The target was the YbhB/YbcL family Raf kinase inhibitor-like protein from Pseudomonadota.

Target sequence: MADDGNGVIYRIAHSAGKPGNLTAMAPAGPMRDQANEGNGVPLANKRPETQSTGALTVSSPSFKAGSAMNQKYSEYADGVSPALTRKAVPNAKSYAIIMEDPDAKPVTPFVHWLAWNIPANVASLPEGLQEQPRLTDPEGVVQDRNTRGSMGYYGPKPPVGDKPHHYHFQVYALDTMLDVPFGADRDQLLQAMQGHLIGKGELIGTYAQKQKPQK

Starting minibinder sequence: MSEEKEMLREIVFALELILDEMNYRYRRLIKRYKGDKRAKRFFREYSKRYRKAKRALKRLRRELDDDEYY

Backbone model:
Amino acid sequence: MADDGNGVIYRIAHSAGKPGNLTAMAPAGPMRDQANEGNGVPLANKRPETQSTGALTVSSPSFKAGSAMNQKYSEYADGVSPALTRKAVPNAKSYAIIMEDPDAKPVTPFVHWLAWNIPANVASLPEGLQEQPRLTDPEGVVQDRNTRGSMGYYGPKPPVGDKPHHYHFQVYALDTMLDVPFGADRDQLLQAMQGHLIGKGELIGTYAQKQKPQK
Amino acid sequence: MSEEKEMLREIVFALELILDEMNYRYRRLIKRYKGDKRAKRFFREYSKRYRKAKRALKRLRRELDDDEYY
């Protein structure tokens, strides 16, 4: 019997969030040359549930798009969540975050962060959000179990010496607050978002660890 | 071995859930007493203990996952 290491409740209920078969960041090779085009991006923003026509600008004072993230945001240090800023989408009631690493092995994409019900009047999230399922600042924000099994942000932890991994901070604008059961995984969140999505965007940061840090 | 590690992960998860729920309820309760210096002082001491416990549990989780990379 397979054991995914996420705990009894999660293991029993976990069946809806099957990992994608291909990674978006897979290097070029014979499969890419001969495989179906578009088949290699299993990220949330490529799933049928998220095919929205609205654009959403995401930025961060913590790092520039496409640039390396400071070690402080990684699990090699304190694993502090970076700050995120989004431009308002007209008529949005809430926003959601799905942070994924399509370069992770053996499970890909690895879900680093699930957050939703970010109120429309909250344009920026500060660094260091609390790692808990229900936030009181900003009030109303819900976070769920990331692939590592903690509640909230789980920072980059690519193997020491790997080429930089790409961490996709996907942000979704929604026309409603979501009523999602506790213990929801990425796919259950995506299902709840279906029909309510009015914008999506992403910010990509990279991270590579050259050597193990001292304590 | 593997079963013990999974058991420990579930214990950590359960303790974090309990601590987080207590913290959430307490933070909402303390909002009713804004301006009360005695309540603020008690909340500061509670918050220190909560953060210390969370850091300890996070460290244990990291030790349980030290051979996994993402």

All structures and binding outcomes described here were predicted by computation, not measured.

The first mutant was p.Glu10Arg + p.Arg61Ser, and its predicted binding held. Binder Glu10, in the first helix, had formed a salt bridge with target Arg145, whereas arginine only grazed target Leu22. In the second helix, serine gave up Arg61's packing against target Ser150. Neither contact appeared essential, and the starting design remained the baseline.

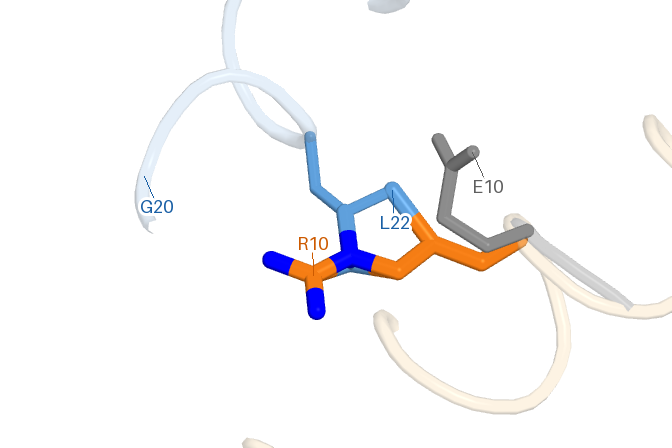
The p.Glu10Arg change is overlaid near target Gly20 and Leu22, with the old side chain gray, the new one orange and target residues blue. Only one of the repeated predictions is pictured each time, with dashes for its possible hydrogen bonds; the description keeps to bonds found in a majority of the models.

Following p.Glu6Pro + p.Arg27Asn + p.Tyr69Leu, the modelled complex showed essentially unchanged binding. Binder Asn27 still lay against target Thr136 but lacked arginine's hydrogen bond. In the binder's tail, the smaller Leu69 kept target Lys157 and Pro159 while losing Pro158, and nearby backbone hydrogen bonds to Lys157 disappeared. These losses seemed tolerable, but the changes were not kept.

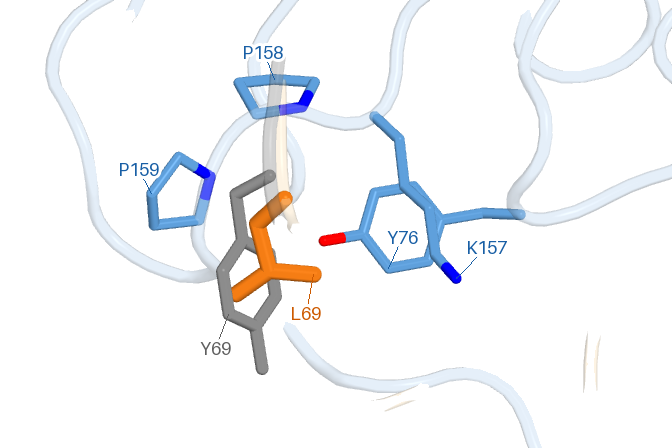
The p.Tyr69Leu change is shown with target Tyr76, Lys157, Pro158 and Pro159.

When p.Arg27Glu + p.Tyr50Glu + p.Lys58Asn was introduced, binding was predicted to weaken. The original residues had hydrogen-bonded to target Thr136, Gln132 and the Asp78 backbone, respectively, and binder Lys58 had also paired with target Glu131. The mutant could not be placed reliably, so its contacts were unknown. Added negative charge may have suited this partly acidic surface poorly.

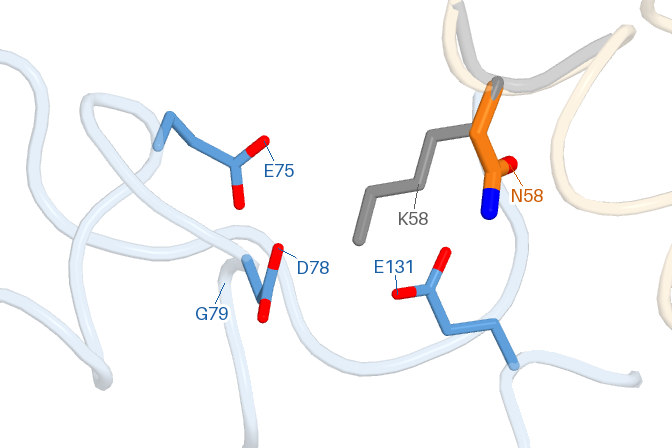
The p.Lys58Asn change is laid onto the baseline pose beside target Glu75, Asp78, Gly79 and Glu131.

For the p.Glu21Ile + p.Arg27His mutant, computed binding persisted at about the same level. Isoleucine removed a salt bridge to target Arg134, and histidine rested on target Thr136 without the former hydrogen bond. Both polar interactions of the first helix looked dispensable, and the baseline stood.

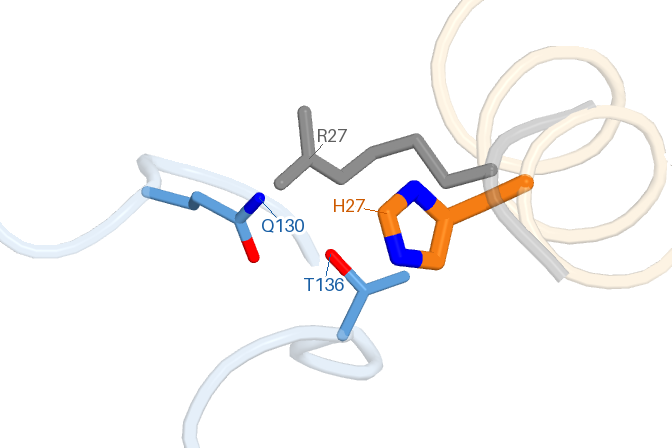
The p.Arg27His change appears with target Gln130 and Thr136.

The next mutant was p.Glu10Met + p.Asp20His, and its predicted binding worsened. Methionine could not reproduce the salt bridge to target Arg145, and histidine put a ring where aspartate had fitted against target Gln132 and Pro133. No dependable pose emerged. Since binder Glu10 had been replaced earlier without apparent cost, crowding at position 20 was a plausible but unproven cause.

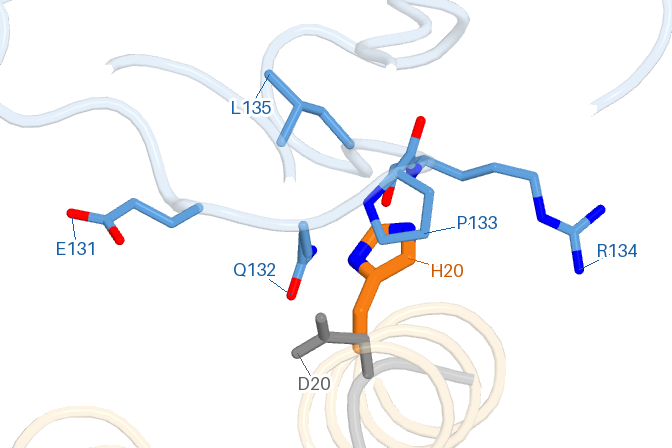
The p.Asp20His change is laid onto the baseline pose along the target loop from Glu131 to Leu135.

Following p.Ile18Pro + p.Tyr70His, the complex showed improved predicted binding. The binder's terminal histidine preserved tyrosine's hydrogen bonds and its contact with target Phe110, and added packing against target Tyr154. The smaller ring may have fitted this aromatic site better. Binder Pro18, like isoleucine, made no lasting contact, but proline can bend a helix, so neither change could take sole credit. Elsewhere, binder Tyr24 reached target Leu135, and the backbone of binder Asp66 bonded to target Lys157. This mutant became the baseline.

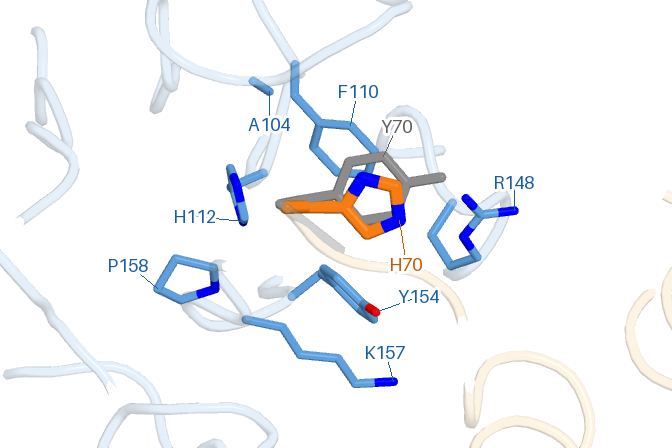
The p.Tyr70His change is shown among target residues including Phe110, Arg148, Tyr154 and Lys157.

When p.Glu6Asn was introduced, binding was expected to stay about the same. The pose shifted, but neither side chain engaged the target steadily from this early position in the first helix. Glutamate was retained.

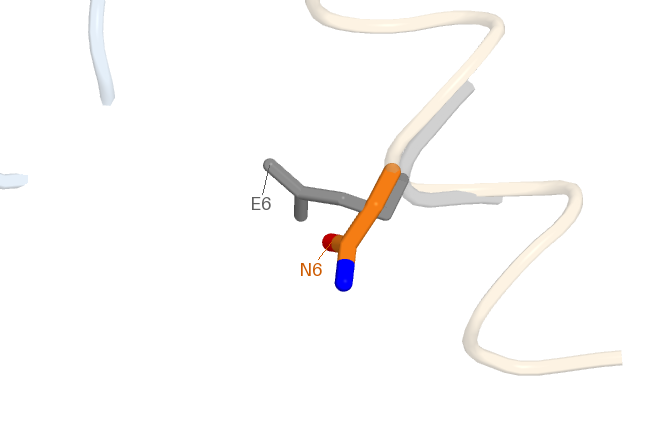
The p.Glu6Asn change is shown with no target residue near enough to draw.

For p.Arg32Lys, modelled binding was likewise little altered. The swap preserved a positive charge at a first-helix position that had no sustained target contact before or after, and the baseline stayed as it was.

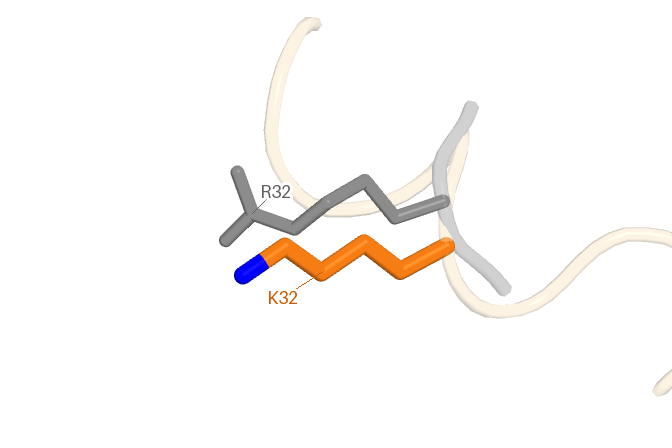
The p.Arg32Lys change is shown as an overlay, with no target residue in drawing range.

Next came p.Phe13Leu + p.Arg32Lys, whose predicted binding improved. Because the lysine alone had been neutral, leucine was the likely cause. Like phenylalanine, it lay against target Arg145 and Met151, and binder Leu17 now also reached that methionine. A smaller hydrophobic side chain may have let the first helix settle more snugly, although binder Asp65 lost its salt bridge to target Arg148. Both changes were carried forward.

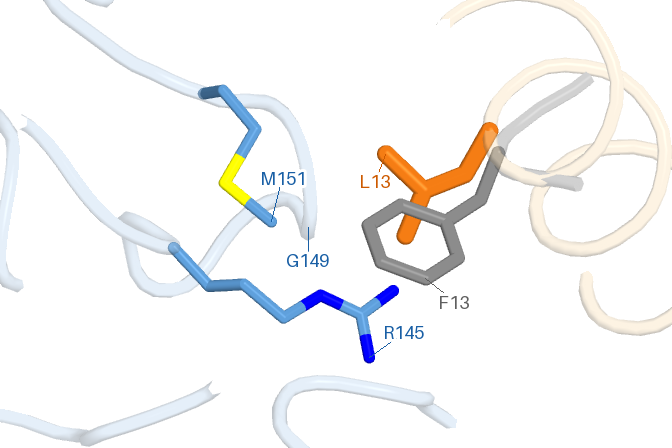
The p.Phe13Leu change appears beside target Arg145, Gly149 and Met151.

Following p.Arg25Ile + p.Arg27His + p.Lys58Thr, computed binding remained comparable. Isoleucine removed a positive charge near target Arg134, and histidine stayed against target Thr136. Threonine, however, lost lysine's salt bridge to target Glu131 and its bond to the target Asp78 backbone. The binder shifted, gaining contacts along target Arg148 to Ser150. Gains and losses may have cancelled, and the changes were not adopted.

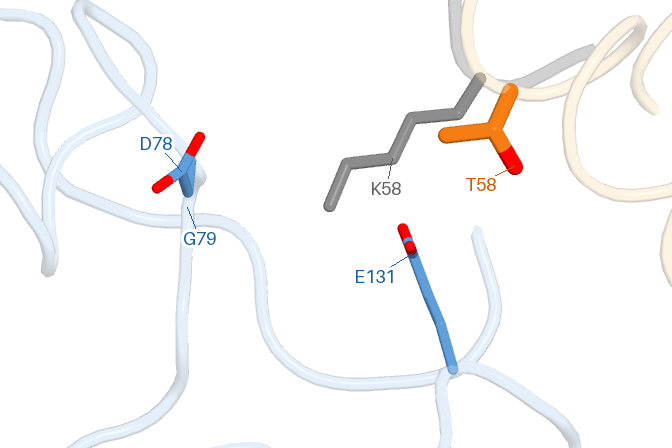
The p.Lys58Thr change is shown with target Asp78, Gly79 and Glu131.

When p.Ala14Gln was introduced, binding was predicted to improve. Alanine had made no stable contact, and glutamine only brushed target Arg145, which hardly explained the result. The benefit may have been indirect: binder Arg9 gained a hydrogen bond to the target Arg148 backbone, and binder Leu13 met target Gly149 and Ser150, while the second helix shed some contacts. Gln14 joined the baseline.

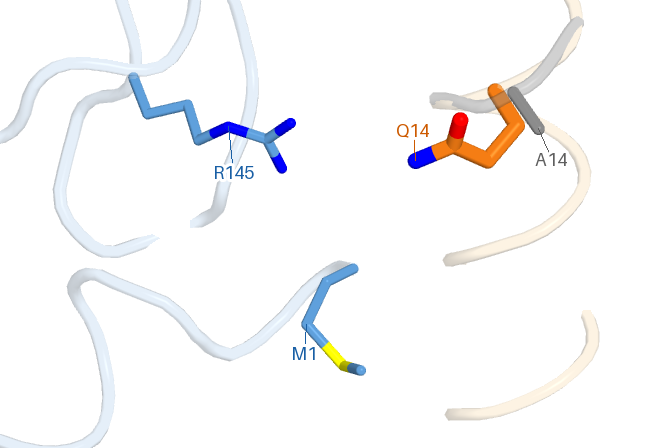
The p.Ala14Gln change appears with target Met1 and Arg145.

For p.Arg27Lys + p.Lys58Arg + p.Asp66Lys, modelled binding improved. Binder Arg58 kept the salt bridge to target Glu131 and added hydrogen bonds to the backbone of target Asp78 and Gly79, plausibly because its broad guanidinium group could serve several acceptors. Binder Lys27 stayed on target Thr136, and binder Lys66 bonded through its backbone to target Lys157, which aspartate had only skimmed. In the shifted pose, binder Arg28 paired with target Glu139. All three changes were kept, their separate contributions unresolved.

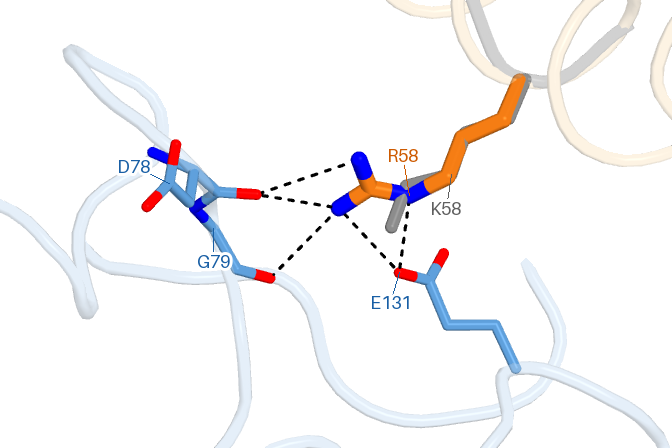
The p.Lys58Arg change is overlaid beside target Asp78, Gly79 and Glu131.

The mutant p.Asp20Ala + p.Tyr50His + p.Arg62Lys followed, and its predicted binding worsened sharply. Alanine still touched target Gln132 but lost Pro133, and histidine lacked tyrosine's hydrogen bond to Gln132. Lysine kept the bonds to the backbone of target Glu75 and Ala77 but not the Glu75 salt bridge. Loosening both helices together may have caused the accompanying shift in pose. The baseline was retained.

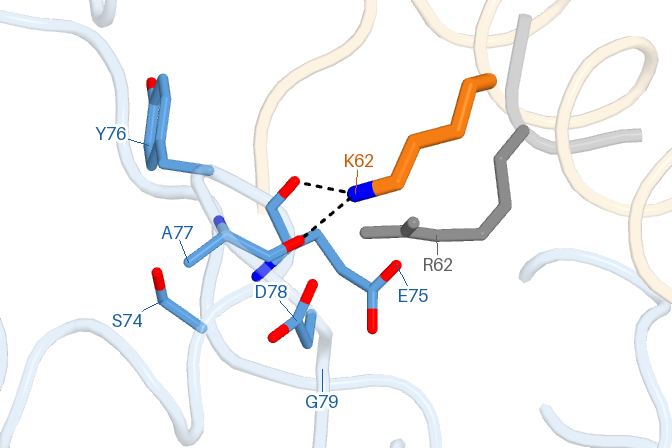
The p.Arg62Lys change is shown along the target loop from Ser74 to Gly79.

Following p.Arg9Asp + p.Lys27Gln, the modelled complex showed impaired binding. Aspartate turned a like-charge encounter with target Arg148 into a salt bridge, but sacrificed arginine's packing and its hydrogen bond to that residue's backbone. The pose moved, and binder Glu6 lost its own salt bridge to the same arginine. Binder Gln27 still met target Thr136, making position 9 the likelier cause. Complementary charge apparently did not repay the lost contacts, and neither change was kept.

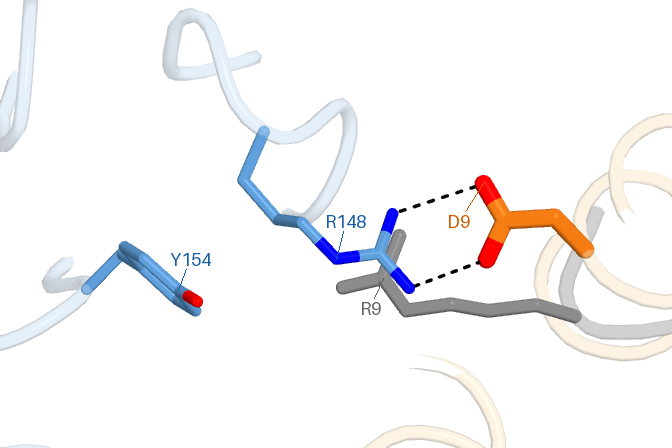
The p.Arg9Asp change appears with target Arg148 and Tyr154.

When p.Arg62Lys + p.Asp65Asn was introduced, binding was predicted to weaken greatly. Binder Lys62 preserved arginine's interactions this time. Neutral Asn65, however, lost salt bridges to target Arg148 and Lys157 and a hydrogen bond to target Tyr154, and the binder shifted. The missing charge was the most direct explanation, although Lys62 occurred in both of the large declines and could not be cleared.

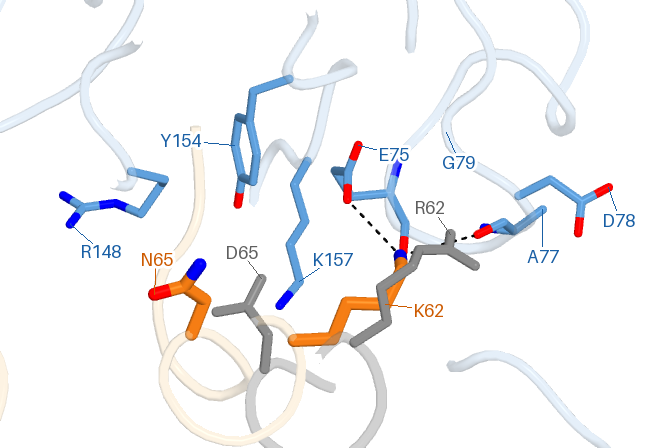
The p.Arg62Lys + p.Asp65Asn changes are shown with target residues including Glu75, Ala77, Arg148, Tyr154 and Lys157.

The best design carried p.Phe13Leu + p.Ala14Gln + p.Ile18Pro + p.Arg27Lys + p.Arg32Lys + p.Lys58Arg + p.Asp66Lys + p.Tyr70His. Its predicted binding was far better than that of the starting design, and its interface was modelled with confidence.

Final sequence: MSEEKEMLREIVLQLELPLDEMNYRYKRLIKKYKGDKRAKRFFREYSKRYRKAKRALRRLRRELDKDEYH

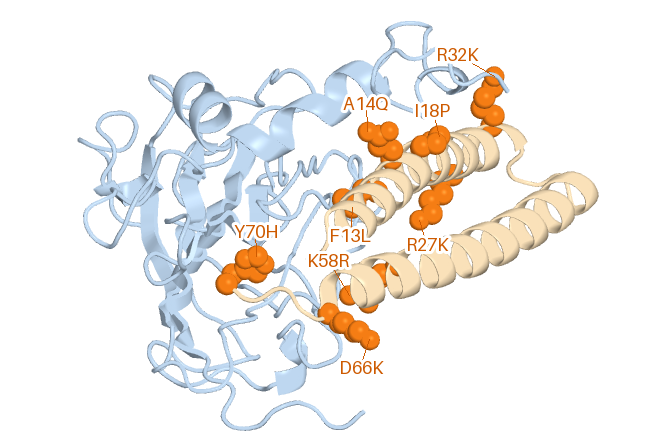
The whole final complex shows the target in pale blue, the binder in pale orange and the changed side chains as orange spheres.

Overall, the predictions favored a binder that gripped the target's loops with both helices and its tail. On the first helix, they favored Arg9 against target Arg148, leucines at 13 and 17 along target Gly149 to Met151, and glutamine at 14. On the second, they favored arginines at 58 and 62 facing target Glu131, Glu75 and nearby backbone, and a carboxylate at 65 between target Arg148 and Lys157. In the tail, a compact ring at 70 appeared to suit target Phe110 and Tyr154.

Binder positions 21 and 32 seemed tolerant, as did 27 for several polar residues. The changes to avoid, though tested only in combinations, were replacing binder Asp20 or Tyr50 beside target Gln132, reversing the charge at 9, shortening Arg62 to lysine and neutralizing Asp65.